Designing a minibinder against a MarR family repressor

Our target is the MarR family 2-MHQ and catechol resistance regulon transcriptional repressor from Bacillota, or possibly one domain of it. The site is a helical surface where nonpolar side chains lie among charged and polar ones.

Here is the target sequence: MQEDNYILIKMHRINSTIDRKTAHIAAQYGLTLGQFGVLEALYHAGDLTVGEVKEKILSTDGTIPVVVRNLVKCDLIRQRKDENDGRRHILSLTDKGREVIAKAYPENAVMIEQEMQVWNEEEKQTLVRLFKKFAR

And here is our starting design, a 77-residue minibinder: MSIVEEFLEAFKIVANSPYVKDRDSLRRAFILVFRQKLNFAGAKYSDEEVKKAVDEILERDPNDYKFVEEKFRKLLR

This is the structural model for those sequences.
């Protein structure tokens, strides 16, 4: 009971702390947190529909349609109609978008790894095992 | 931009990260960049090969980008 509330609050605070640091890093590359998230999703997964990007993004500071529109305006992503469903749009990185995220993502990854040094390897493996119990 | 050029750019960026505070964090950052870029290239490598390459770079000079590039290219094969 008391542990349940503590765990929930702590997960929110850890996520908020990481998001603030990610937003700071993203800003160094001219990106909002949401823009970084869209680029990161496309960088790792390849082309995705808008719906798939929405499901993959962990955090955003705006609505996904607004973030996507602004990324298209900046020529960081491209949008095209899905051949199998003309009401769905597929997003892809432009060369410019790939150059930006290929630099921003490694810096953010280093930040995350450093923040997680509070746990040793055994503790990290335990956390991963416990999180997997949430049936995700 | 080639995967080698992306690797070298990322390598330089993480070397100057404010989250790299000491030799241990620098070593981990370099290992992370090697793994990331080798994975994007579809290269086959072991963790020990990456660790060895990074340790050799740190012992020699992480600013010797020709040496750094040589180590990365060897693992691309």
């Amino acid at each position: 009971m008391q542990e349940d509330n503590y765990i929930l609050i702590k997960m929110h605070r850890i996520n908020s702390t990481i998001d603030r640091k990610t937003a700071h890093i993203a800003a160094q590359y001219g990106l909002t947190l949401g823009q970084f998230g869209v680029l990161e999703a496309l960088y790792h997964a390849g082309d995705l529909t808008v719906g798939e990007v929405k499901e993959k993004i962990l955090s955003t500071d705006g609505t996904i349609p607004v973030v996507v529109r602004n990324l298209v305006k900046c020529d960081l992503i491209r949008q095209r109609k899905d051949e199998n469903d003309g009401r769905r749009h597929i997003l892809s990185l432009t060369d410019k978008g790939r150059e930006v995220i290929a630099k921003a993502y490694p810096e953010n990854a280093v930040m995350i790894e450093q923040e997680m040094q509070v746990w040793n390897e055994e503790e990290k493996q335990t956390l991963v095992r416990l999180f997997k119990k949430f049936a995700r | 931009m080639s995967i080698v050029e992306e690797f070298l750019e990322a390598f330089k960026i993480v070397a100057n990260s404010p989250y790299v505070k000491d030799r241990d964090s620098l070593r981990r950052a370099f290992i992370l960049v090697f793994r990331q870029k080798l994975n994007f290239a579809g290269a086959k490598y072991s963790d020990e090969e990456v660790k060895k390459a990074v340790d050799e770079i740190l012992e020699r000079d992480p600013n010797d980008y020709k040496f750094v590039e040589e180590k990365f290219r060897k693992l691309l094969r």

Everything I say about structures and binding comes from computation, with nothing measured.

The site centers on the target's stretch from R98 to Q117, with Y43, H44 and K21 alongside. The binder meets it with its first two helices and the loop between them. Each trial changes the best design so far, which I'll call the reference. Changes always refer to the binder.

Swap in S25N/R28S/K37L and the binder is predicted to end up far weaker. All three positions are in helix 2. In the reference, R28 forms a salt bridge with the target's E113, hydrogen bonds to Q114 and lies against Q117. K37 hydrogen bonds to the target's Y43, and S25 grazes Q114. Serine lacks arginine's reach and charge, and leucine's side chain cannot hydrogen bond. Those losses may matter, but the variant has no reliable pose, and we can't divide the blame.

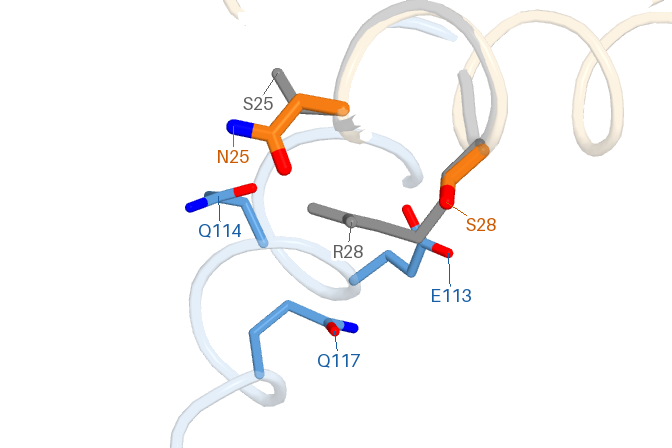
R28S and S25N are overlaid on the earlier pose near the target's E113, Q114 and Q117, with old side chains gray, new ones orange and target residues blue. These views use one predicted model apiece and draw its polar contacts as dashes; the description keeps to bonds found in a majority of the models.

The short version for E6F/R28L/A29I: likely much worse binding. The reference's E6, in helix 1, pairs with the target's R98, so this trial replaces both that salt bridge and R28's with nonpolar side chains. It also puts a branched isoleucine where little A29 sits against the target's V110. Lost charge pairing and crowding are both plausible, though the model offers no trustworthy complex to check.

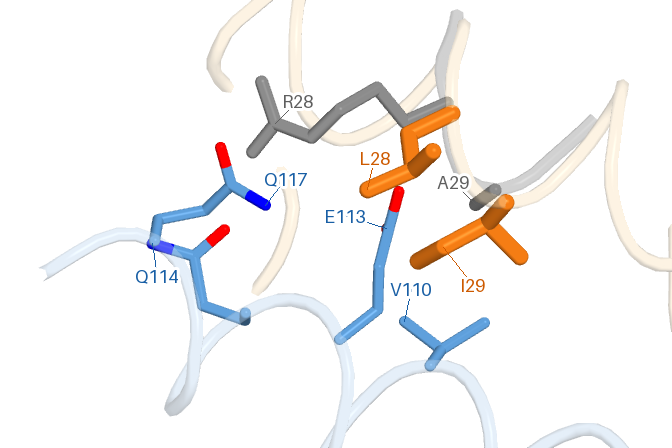
R28L and A29I are overlaid on the earlier pose beside the target's V110, E113, Q114 and Q117.

Here's the takeaway for S17A/Y19F: predicted binding deteriorates sharply. We are now in the loop, where S17 brushes the target's E107 and V110, and Y19 rests against its K21, M111 and Q114. Each change removes just a hydroxyl, yet the placement on the target becomes uncertain. Perhaps one of those hydroxyls helps shape the loop or suits its polar surroundings.

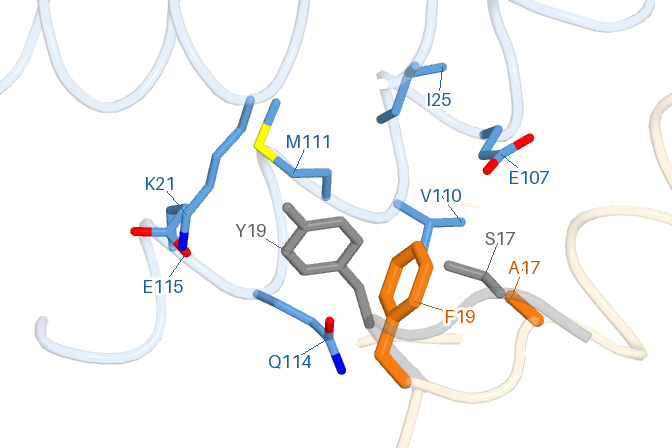
Y19F and S17A are shown with target residues including K21, E107, V110, M111 and Q114.

Next we assess E6P/A10E, and its modelled binding is far weaker than the reference's. Proline removes E6's charge and tends to disrupt a helix. A turn further along, A10 nestles against the target's P106, a nonpolar ring that would be a poor neighbor for a longer, charged glutamate. Either could explain why no convincing pose emerges.

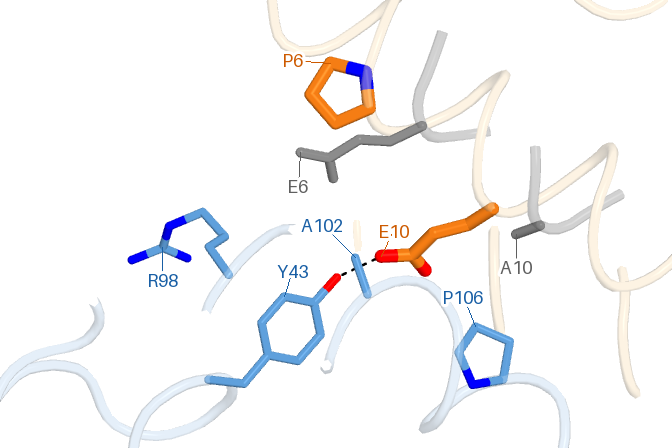
A10E and E6P appear beside the target's Y43, R98, A102 and P106.

For the binder carrying E6G/S17M/K37Q, association is predicted to be strongly disfavored. Glycine cannot pair with the target's R98, methionine adds bulk to the loop, and glutamine offers the target's Y43 a shorter, uncharged partner. The complex is too uncertain to tell us which matters most.

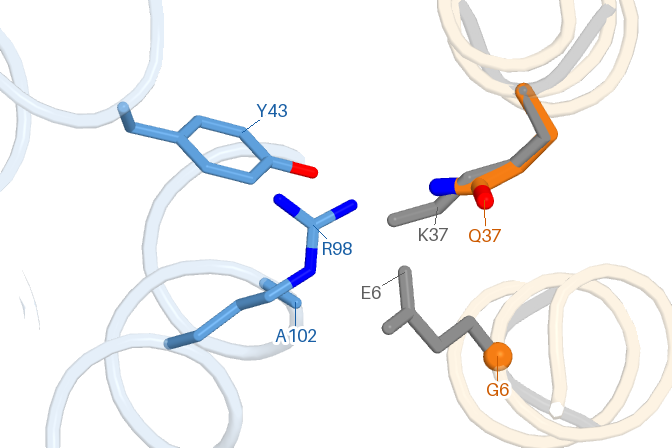
K37Q and E6G are overlaid on the earlier pose near the target's Y43, R98 and A102.

Swap in K74E and the binder is expected to bind about like the reference. This position is in helix 4, and neither lysine nor glutamate keeps up any contact with the target, which is probably why a full charge reversal passes unnoticed. We keep the reference.

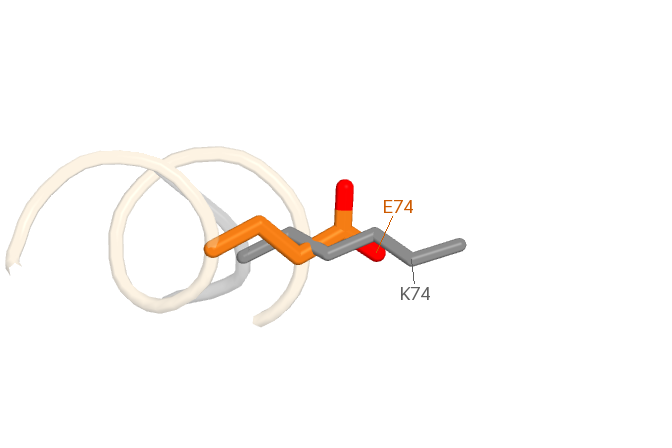
K74E is shown with no target residue near enough to draw.

The short version for E9D: likely no real change in binding. E9, in helix 1, only skims the target's K103, and aspartate does the same. The negative charge stays, and such a glancing contact seems indifferent to a shorter side chain. Again the reference stands.

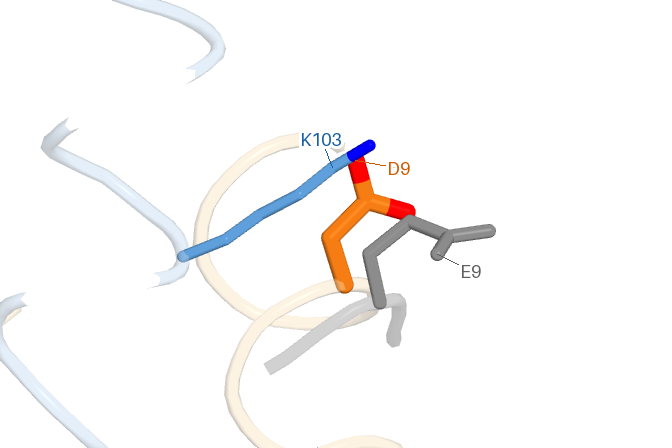
E9D is shown next to the target's K103.

The takeaway for S17E is that predicted binding drops steeply. This is a single change, so position 17 matters despite serine's light touch on the target's E107 and V110. Glutamate might repel E107, or it might simply not fit the loop. Without a dependable pose, both remain guesses.

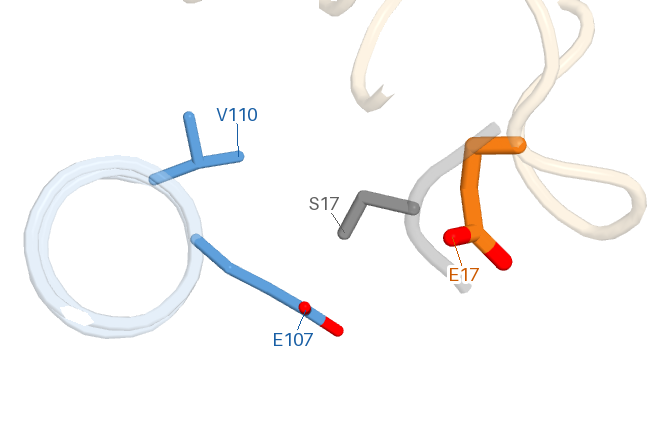
S17E is overlaid on the earlier pose beside the target's E107 and V110.

Now consider S17M/Y19R/L32Y, whose computed binding is far weaker than the reference's. Besides enlarging position 17, this trades Y19's ring for a positive charge near the target's K21. In helix 2, L32 fits against the target's A109, V110 and E113, and tyrosine may be too bulky there. The model can't place this variant with confidence, and no one change can be singled out.

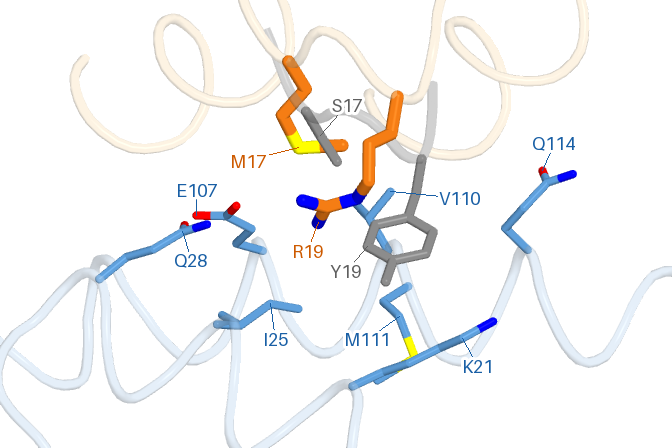
Y19R and S17M are overlaid on the earlier pose among target residues including K21, E107, V110, M111 and Q114.

With S17V, the modelled association is heavily disfavored, and again there is no reliable pose. Valine is uncharged, so repulsion from the target's E107 cannot be the whole story at this position. Serine's faint contacts don't explain the sensitivity. My inference is that the loop needs its combination of small size and a hydroxyl, which would also fit the variants containing alanine, methionine and glutamate.

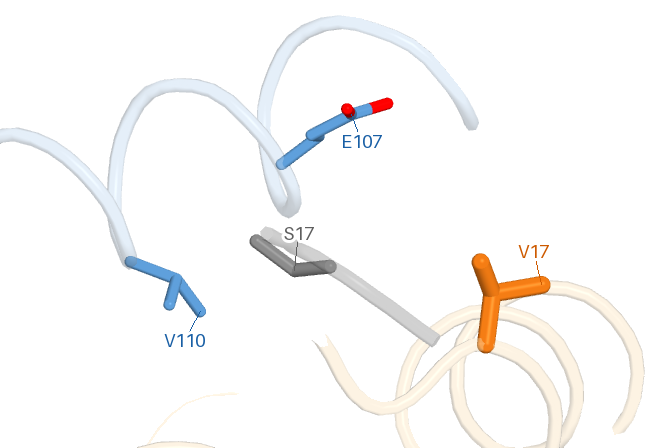
S17V is overlaid on the earlier pose near the target's E107 and V110.

Swap in E6S and we get a weaker predicted binder. The salt bridge to the target's R98 disappears, and serine finds no lasting contact in its place. The binder's K37 also loses its hydrogen bond to the target's Y43. This isolates position 6, and suggests that glutamate's reach and charge help seat this end of the interface.

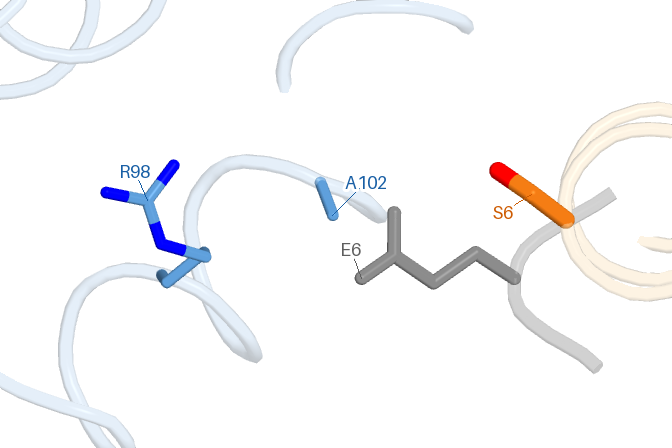
E6S is shown beside the target's R98 and A102.

The short version for E6R/A10K/F40E: likely far worse binding. Arginine puts a positive charge opposite the target's R98, and lysine brings a long, charged chain to the close contact with P106. In helix 2, F40 lies against the target's Y43 and H44, and glutamate gives up that nonpolar surface. All three look unfavorable, but no credible pose is available to sort them out.

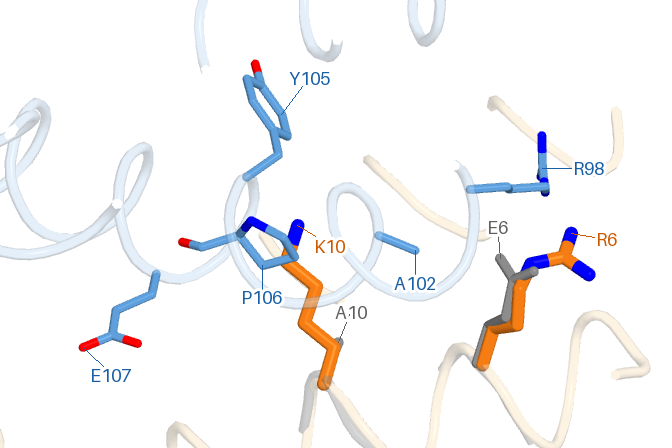
A10K and E6R are overlaid on the earlier pose near target residues including R98, A102 and P106.

Here's the takeaway for S25N: expected binding falls a long way. Serine makes only a fleeting contact with the target's Q114, yet asparagine leaves the pose in doubt. The contacts don't explain this, though space may be tight. Notice that S25N was also in our first trial, so that result tells us little about R28 or K37.

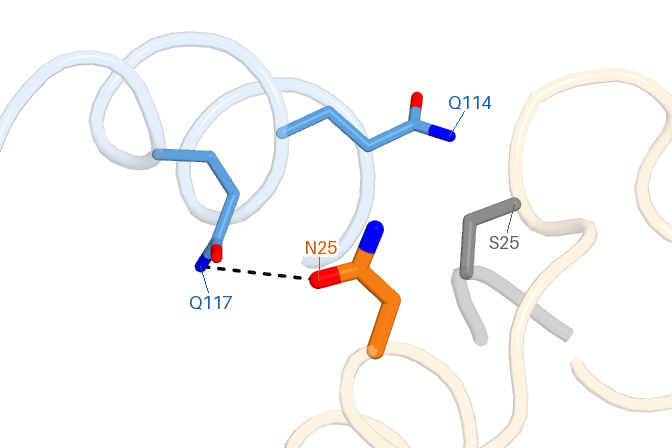
S25N appears beside the target's Q114 and Q117.

We turn to I13V/S17H/P18E, and its predicted binding is much weaker than the reference's. I13, in helix 1, leans on the target's K103 and E107, while the loop's P18 just reaches E107. The variant trims the first, swaps the rigid proline for an acid near another acid, and replaces the sensitive S17. No firm pose results. Losing serine could be enough, so this is no verdict on the other two.

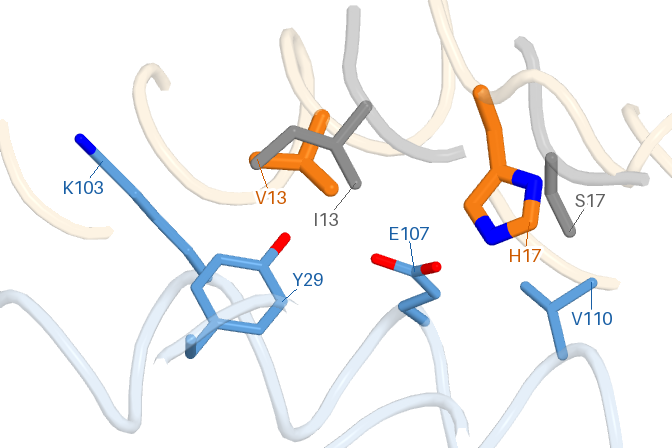
I13V and S17H are shown with the target's Y29, K103, E107 and V110.

For the binder carrying F40L, predicted association is favored over the reference. Leucine sits against the target's Y43 and H44 just as phenylalanine does, and the binder's E6 gains a hydrogen bond to Y43. So an aromatic ring isn't required here. The smaller nonpolar side chain may let the neighboring residues settle more comfortably around Y43. This variant becomes the reference.

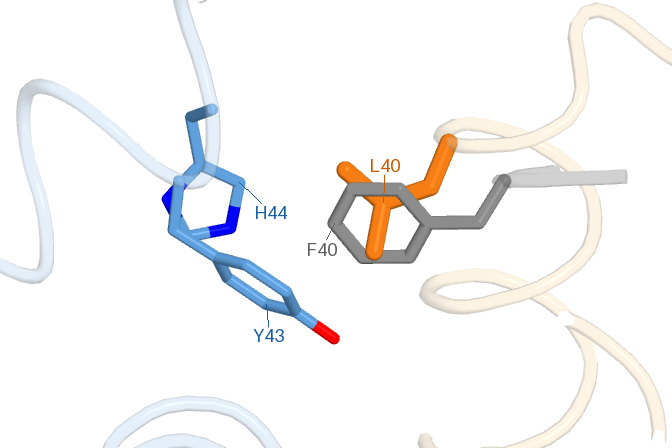
F40L is shown against the target's Y43 and H44.

Swap in F30A/Q36I, keeping L40, and the binder is predicted to end up stronger. Both changes are in helix 2. Glutamine at 36 lies against the target's Y105, while isoleucine reaches both Y105 and P106, and the binder's L32 regains a contact with V110 that it had in the starting design. A branched nonpolar side chain plausibly suits those two rings. Position 30 has no persistent target contact either way, but removing a phenylalanine could adjust the fold, so the credit stays with the pair. We carry both forward.

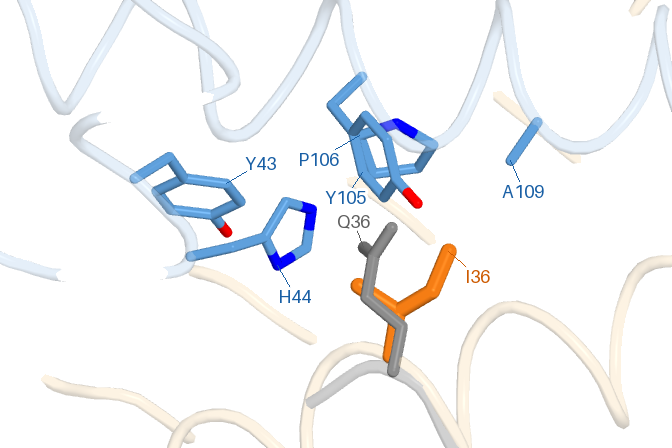
Q36I is shown among the target's Y43, H44, Y105, P106 and A109.

The short version for I13V/A15K/E70K: likely better binding. Valine keeps isoleucine's contacts with the target's K103 and E107. Position 15 in helix 1 and position 70 in helix 4 have no steady contact before or after, so the contacts don't account for the gain. The two lysines make the binder more positive, which might suit the site's glutamates from a distance, but that is conjecture. All three changes are kept.

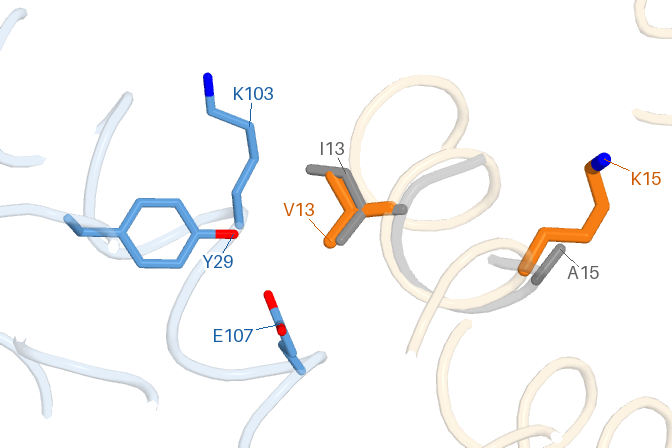
I13V and A15K are shown with the target's Y29, K103 and E107.

That gives us the best design overall, I13V/A15K/F30A/Q36I/F40L/E70K relative to the start. Its predicted binding is far better than the starting design's, and its interface is modelled with confidence.

Here is its sequence: MSIVEEFLEAFKVVKNSPYVKDRDSLRRAAILVFRIKLNLAGAKYSDEEVKKAVDEILERDPNDYKFVEKKFRKLLR

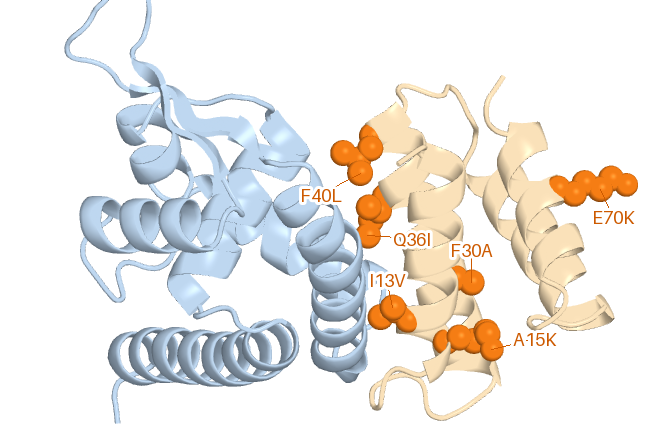
The final complex shows the target in pale blue and the binder in pale orange, with side chains that differ from the start as orange spheres.

So what does this target want? The predictions favor a nonpolar center over its Y105, P106, A109 and V110. The binder supplies small alanines at 10 and 29 and branched side chains in V14, L32 and I36. Next to that, V13 meets the target's K103 and E107, and Y19 meets M111 and Q114. Against the target's Y43 and H44, leucine at 40 is preferred to phenylalanine.

Around that center, the predictions favor matched polar partners. The binder's E6 pairs with the target's R98 and hydrogen bonds to Y43. K37 hydrogen bonds to Y43 and the backbone of A102, and R28 engages E113 and Q114. Of these three, only E6 was tested alone.

The predictions argue against giving up that glutamate and against replacing the binder's S17 or S25, however slight their contacts look. More tentatively, since those changes came in groups, they discourage bulk or charge at 10, bulk at 29 and 32, and replacing Y19 or R28. Positions 9 and 74 appear more forgiving, at least for the changes tried.